The target is the putative ATP-dependent RNA helicase TDRD12 of Bombyx mori, possibly a single domain of it: LSKPKICWSQNKNTVKLKILIAGIEDYKLKIEDRAVAFSANHCDVEYGFKLELYGVVDVNKSRHSNKGQYVLVTMTKLMCRNWLALT

The starting binder is an antibody Fv, numbered sequentially along each chain: VH: QVQLVQSGAEVKKPGASVKVSCKAFGYTFTGYYMHWVRQAPGQGLEWVGWIDPNSGYTKYAQKFQGRVTMTRDTSISTAYMELSRLRSDDTAVYYCARWDEDWDFGAFDIWGQGTMVTVSS VL: DIQMTQSPSSVSASVGDRVTIACRASQDISSYLNWYQQRPGKAPQLLIYAASSLQSGVPSRFSGSGSGTDFTLTINSLQPEDFATYYCQQYDSFPYTFGGGTKLEIK

This is the structural model for those sequences.
């Protein structure tokens, strides 16, 4: 499995994760309380990863979408404070 | 000073192909995705596809898959869109547009002047 | 694909009027919504990005609001140059899609 490049940012309320695969047509993404998992088959390459998150997120207030140049994951923090790292 | 300048109007017959050019001025051409958007007379805007000028990677709207090819020449900062097997409902103004994005917020901030392509028998 | 519905399809108004134009997305697009102005015979121009942020050089009489599925473009104190067609565009989910347009005509 290939690991796509990722980058992330945050504020007190949210963590945003970019999965840097352009033009993806299909993917699977699962957000859990303390984890996010991604998989996709794109241009005959199988991609996947699972991250154990630094903090806890509210799954019901989290979302993801294919923004064209990347997949964006927006996770709502359960506790409104800055994380020291993504994981 | 930042601008996109497109090639001139084209008149084509059904079954032919057309290639429209879009030359970038005043910015780093390879730093932004270039998109193509068309507008039939009296109609709204329709997304055709994009090209990453840095890598040459392309993605097309499903309805154009197999008929459109987007390319670029980075040495002259120019993007191209070629549409083949033309039919009368391809008559439209074709625009190139730069996608400018700051982390997760983006927009088509610079548009070419448009190229009218008329397909008539 | 996300469908973007604009209303009204056309509106007649006078110079000095306040006009609102609505745009509705078929699913939650957060704030990933842009507004463009197209004057007759011209290319579209960016007015508003991120639902409510005014593009540089755009007059302050333009404003955008909304989040989720319902968005509004407001033009305060219409000027002659504002008679144009306005398009919303979402970029939350590929493929990017535009609304059908709202033509603003002089009364």
């Amino acid at each position: 499995l290939s690991k796509p490049k990722i980058c992330w940012s945050q504020n007190k309320n949210t963590v945003k994760l970019k999965i840097l695969i352009a033009g993806i047509e299909d993917y699977k993404l699962k957000i859990e309380d303390r984890a996010v998992a991604f998989s996709a088959n794109h241009c005959d390459v199988e991609y996947g990863f699972k991250l154990e998150l630094y903090g806890v997120v509210d799954v019901n207030k989290s979302r993801h979408s294919n923004k064209g140049q990347y997949v964006l994951v927006t996770m709502t923090k359960l506790m409104c404070r800055n994380w020291l790292a993504l994981t | 000073q930042v601008q996109l300048v497109q090639s001139g109007a084209e008149v084509k017959k059904p079954g032919a192909s057309v290639k429209v050019s879009c030359k970038a001025f005043g910015y780093t051409f390879t730093g932004y995705y270039m998109h193509w958007v068309r507008q039939a007379p009296g109609q709204g805007l329709e997304w055709v596809g994009w090209i990453d000028p840095n890598s040459g990677y392309t993605k097309y709207a499903q309805k154009f898959q197999g008929r459109v090819t987007m390319t670029r020449d980075t040495s002259i900062s120019t993007a191209y869109m070629e549409l083949s097997r033309l039919r009368s409902d391809d008559t439209a103004v074709y625009y190139c547009a730069r996608w400018d994005e700051d982390w997760d917020f983006g927009a088509f901030d610079i548009w070419g002047q448009g190229t009218m392509v008329t397909v008539s028998s | 694909d996300i469908q973007m519905t604009q209303s009204p399809s056309s509106v007649s108004a006078s110079v000095g009027d306040r006009v609102t134009i609505a745009c509705r997305a078929s699913q939650d697009i957060s704030s990933y919504l842009n507004w463009y102005q197209q004057r007759p015979g011209k290319a579209p121009q960016l007015l508003i990005y991120a639902a409510s942020s005014l593009q540089s050089g755009v007059p302050s009489r333009f404003s955008g609001s909304g989040s989720g599925t319902d968005f509004t473009l407001t033009i305060n104190s219409l000027q002659p140059e504002d008679f144009a067609t306005y398009y919303c565009q979402q970029y939350d989910s590929f493929p990017y899609t535009f609304g059908g347009g709202t033509k603003l005509e002089i009364k």

The site combines target strands, which carry Lys16, Lys18 and Arg63 to Asn66, with loops around Ala22 and from Lys67 to Tyr70. Heavy-chain CDR-H3 lies against Lys16 and Lys18, CDR-H2 meets the Ala22 loop, and light-chain CDR-L3 follows the stretch from Arg63 to Gly68. All structures and effects on binding described here are computed, not measured. Each mutant is built from and compared with the incumbent, the best design so far.

The first mutant is heavy-chain W50H + D104I, and predicted affinity decreases sharply. In the starting antibody, heavy-chain Trp50 rests against target Gly23, while heavy-chain Asp104 forms a salt bridge with target Lys16. Histidine offers a smaller ring, and isoleucine cannot pair with a charge. Either loss could matter, but the mutant cannot be placed reliably on the target, so its contacts are unknown.

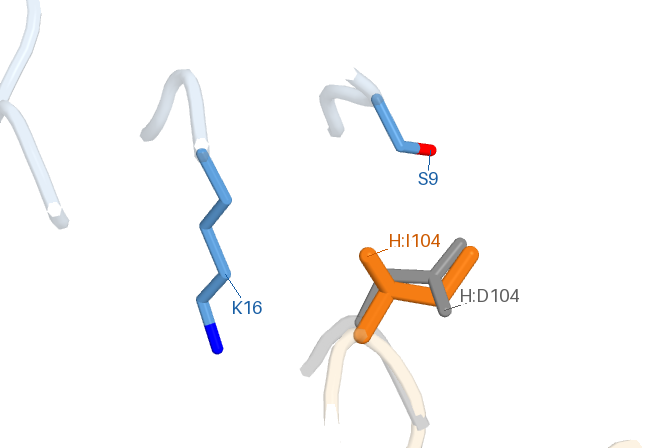
Heavy-chain D104I near target Ser9 and Lys16, with the old binder laid onto the new pose, the old side chain gray, the new one orange and target residues blue. The close-ups each come from a single predicted structure, whose polar contacts are dashed; the text counts only contacts that most of the models share.

Heavy-chain D52N + E101D + G106N leaves predicted affinity essentially unchanged. The shorter Asp101 keeps glutamate's hydrogen bond and packing with target Tyr70 and adds a salt bridge to target Lys18. Heavy-chain Asn106 only grazes that tyrosine, and Asn52 makes no lasting contact. Meanwhile, the backbone of heavy-chain Trp103 loses its hydrogen bonds to target Lys18 and Tyr70, so gains and losses may cancel. The starting antibody remains the incumbent.

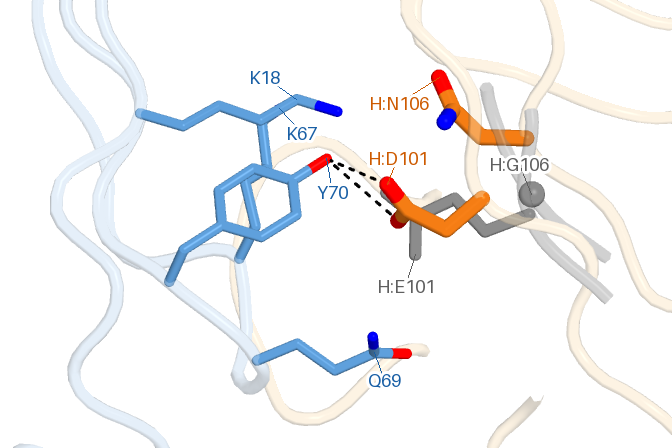
Heavy-chain E101D + G106N with target Lys18, Lys67, Gln69 and Tyr70.

With heavy-chain D52N + light-chain A50W, predicted affinity increases slightly. Neither position steadily touches the target before or after, so any benefit is presumably indirect. Heavy-chain Tyr57 gains a hydrogen bond to the backbone of target Ala22, and CDR-H3 gains packing against target Lys16 and Leu72, although other contacts lapse. This mutant becomes the incumbent.

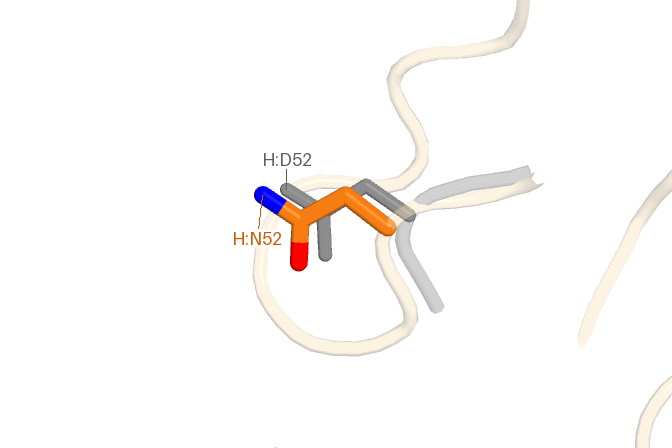
Heavy-chain D52N, with no target residue close enough to draw.

The predicted effect of heavy-chain Y57W + light-chain W50A is slightly negative. Heavy-chain Tyr57 both leans on target Ala22 and hydrogen-bonds to its backbone, whereas the bulkier tryptophan finds no stable contact. That is a plausible cause, though the accompanying light-chain reversion prevents a clean attribution.

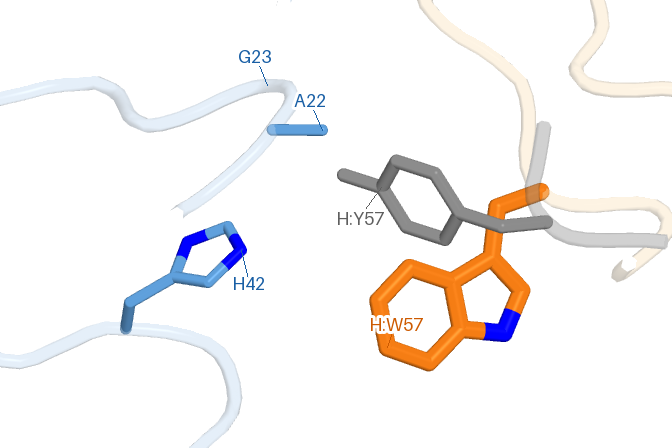
Heavy-chain Y57W with target Ala22, Gly23 and His42.

Heavy-chain Y57T, made alone, decreases predicted affinity. Threonine retains a hydroxyl, yet the contacts with target Ala22 disappear, probably because it is too short to reach. Taken with the tryptophan result, this suggests that the target loop suits tyrosine's particular combination of length, ring and polar tip. The incumbent keeps Tyr57.

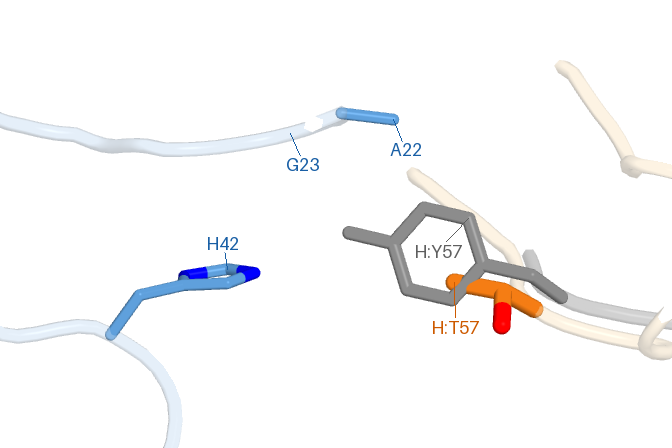
Heavy-chain Y57T with target Ala22, Gly23 and His42.

For heavy-chain E101Y + light-chain W50A, the predicted effect is negative. The new tyrosine lies against target Gln69 as well as Tyr70, which the glutamate already reached. However, CDR-H2 loses its hydrogen bond to target Ala22 and its packing against Gly23 and Gly68. A larger side chain may gain contact locally while unsettling a neighboring loop.

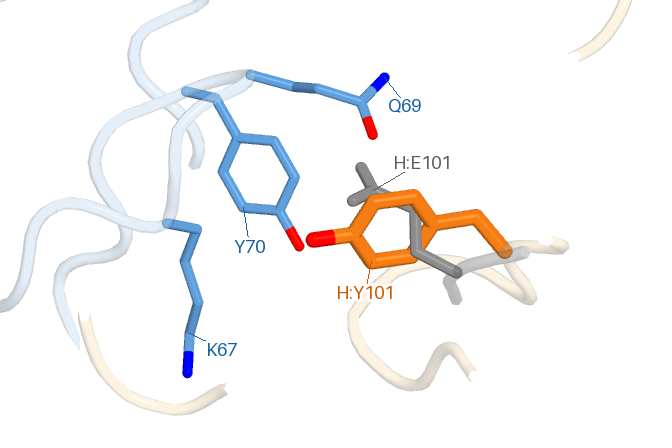
Heavy-chain E101Y beside target Lys67, Gln69 and Tyr70.

Heavy-chain D102E + light-chain W50A brings a slight increase in predicted affinity. Neither position engages the target, and the contacts offer no clear explanation. Backbone hydrogen bonds return between heavy-chain Trp103 and target Lys18 and between light-chain Asp28 and target Arg63, but they also return in the less favorable mutants containing W50A. The new incumbent carries heavy-chain D52N + D102E with the original light chain.

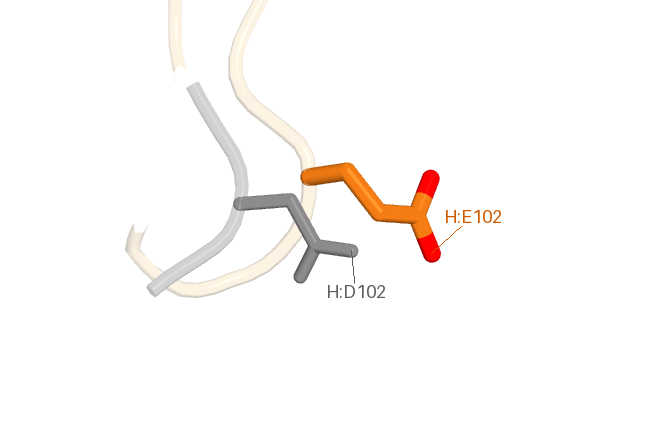
Heavy-chain D102E, with no target residue within drawing range.

Next comes heavy-chain E101D + E102D + light-chain S93D, for which predicted affinity decreases. Light-chain Asp93 hydrogen-bonds to the backbone of target Asn66, which serine only brushed. However, heavy-chain Asp101 gives up the hydrogen bond to target Tyr70, and light-chain Tyr91 loses its backbone bond to target Lys67. Asp101 held that tyrosine in an earlier mutant, so its behavior seems to depend on the accompanying substitutions.

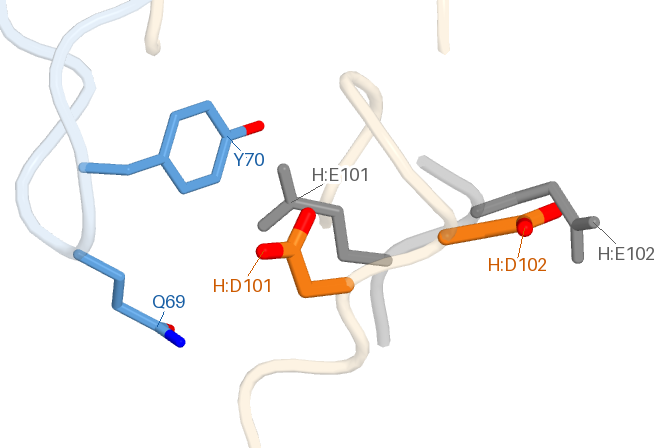
Heavy-chain E101D + E102D with target Gln69 and Tyr70.

Light-chain Y96W has a slightly negative predicted effect. Tyr96 hydrogen-bonds to the backbone of target Lys67, while tryptophan makes only glancing contact there. The extra ring area apparently does not replace a well-placed hydroxyl, and the tyrosine stays.

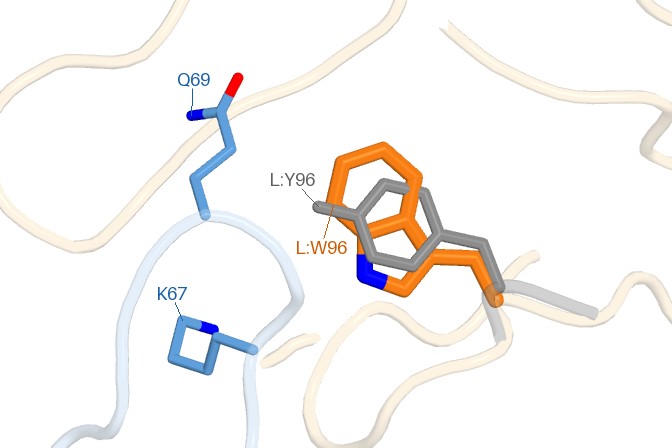
Light-chain Y96W near target Lys67 and Gln69.

Heavy-chain E102D + light-chain S31D is predicted to be roughly neutral. Neither position has a persistent target contact in either form. Elsewhere, light-chain Asp28 gains a salt bridge with target Arg63 and heavy-chain Tyr57 loses its hydrogen bond to target Ala22, possibly an even trade. The incumbent stands.

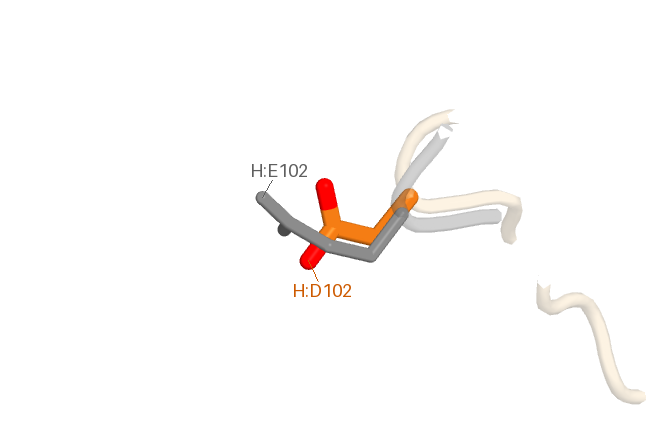
Heavy-chain E102D, with no target residue near enough to show.

With heavy-chain Y33W + I110V + light-chain S93W, predicted affinity increases. Heavy-chain Trp33 keeps tyrosine's contact with target Gln69 and also reaches Ala22, spanning two target loops. Light-chain Trp93 settles against target Ser65 and Asn66, which serine scarcely reached. Heavy-chain position 110 remains out of contact. The broad rings plausibly cover surface that was underused, though no substitution is tested alone. All three pass into the incumbent.

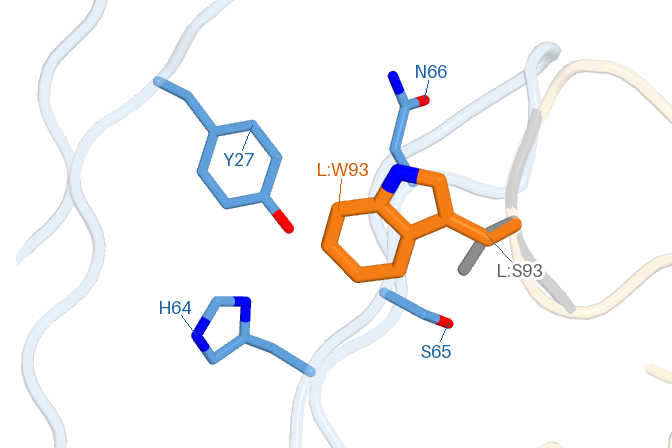
Light-chain S93W with target Tyr27, His64, Ser65 and Asn66.

Heavy-chain S55E + E102D + light-chain A51S makes little difference to predicted affinity and is not kept. None of these positions holds a target contact before or after. Heavy-chain Asp104 loses its packing against target Leu72, with no evident net cost.

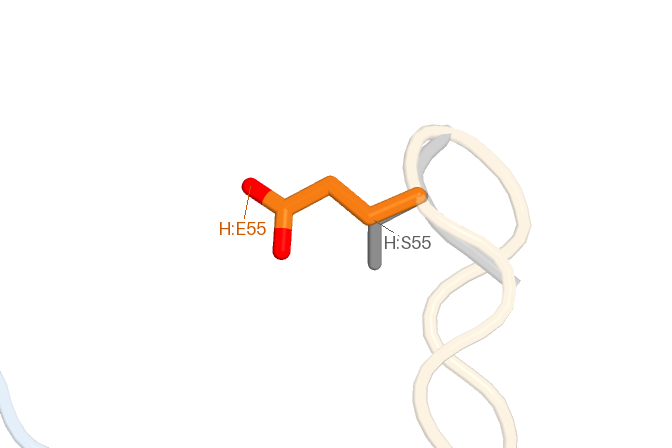
Heavy-chain S55E, with no target residue close enough to appear.

The predicted effect of heavy-chain W103L + D104A + light-chain Y91W is strongly negative. In the incumbent, heavy-chain Trp103 covers target Cys7, Trp8, Ser9, Lys16 and Lys18, its neighbor Asp104 pairs with target Lys16, and light-chain Tyr91 holds target Lys67. Leucine shrinks the covering surface, alanine removes the charge, and tryptophan adds bulk. No dependable binding geometry emerges, so their roles cannot be separated. Both mutants that replace Asp104 fare very poorly, which suggests, without proving, that its salt bridge matters.

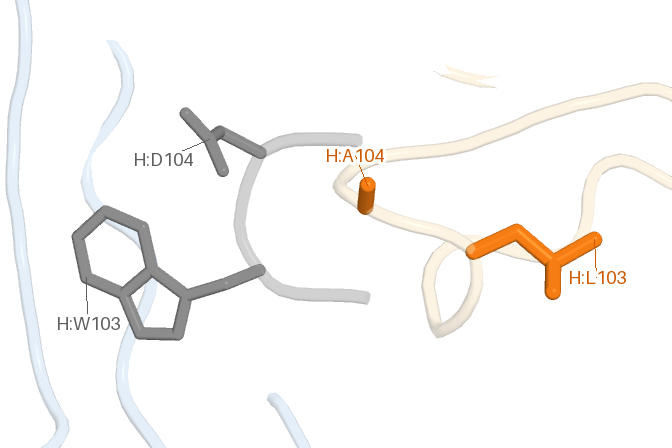
Heavy-chain W103L + D104A, with the old binder laid onto the new pose and no target residue close enough to draw.

Light-chain F94Q leaves predicted affinity about where it was. The backbone-to-backbone hydrogen bond with target Asn66 survives, as does packing against target Gly68. Glutamine trades the ring's contact with Asn66 for packing and a hydrogen bond at target Lys67. The position may tolerate this because part of its grip comes from the main chain. The incumbent retains Phe94.

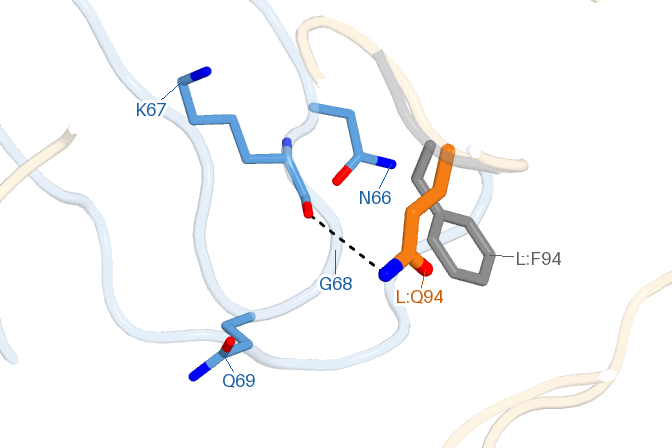
Light-chain F94Q with target Asn66, Lys67, Gly68 and Gln69.

The best design overall carries heavy-chain Y33W + D52N + D102E + I110V + light-chain S93W. Its predicted affinity is far higher than that of the starting antibody, and its interface is modelled with confidence.

Its sequence is: VH: QVQLVQSGAEVKKPGASVKVSCKAFGYTFTGYWMHWVRQAPGQGLEWVGWINPNSGYTKYAQKFQGRVTMTRDTSISTAYMELSRLRSDDTAVYYCARWDEEWDFGAFDVWGQGTMVTVSS VL: DIQMTQSPSSVSASVGDRVTIACRASQDISSYLNWYQQRPGKAPQLLIYAASSLQSGVPSRFSGSGSGTDFTLTINSLQPEDFATYYCQQYDWFPYTFGGGTKLEIK

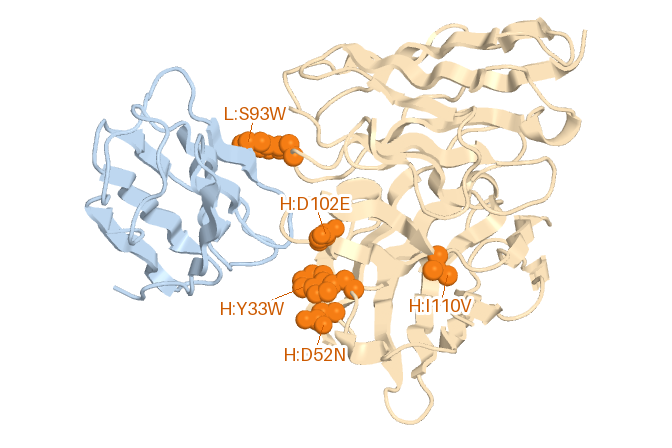
The final complex, with the target pale blue, the binder pale orange and side chains that differ from the start as orange spheres.

Against this target, the predictions favor a CDR-H3 with a broad aromatic at heavy-chain 103 over the target strands, an acid at 104 facing target Lys16, and glutamate at 101 beside target Tyr70. At the target's Ala22 loop they favor heavy-chain Tyr57, with heavy-chain Lys59 nearby pairing with target Glu25. Along target Arg63 to Gly68, light-chain Tyr91, Asp92, Phe94 and Tyr96 supply hydrogen bonds, many involving backbone atoms, and position 94 also accepts glutamine. Tryptophans at heavy-chain 33 and light-chain 93 are favored as part of a combined change.

The predictions argue against extra bulk where a tyrosine already makes a hydrogen bond, as at heavy-chain 57 and light-chain 96, and against shortening heavy-chain 57. Above all, they disfavor combinations that remove heavy-chain Asp104 together with an interface tryptophan.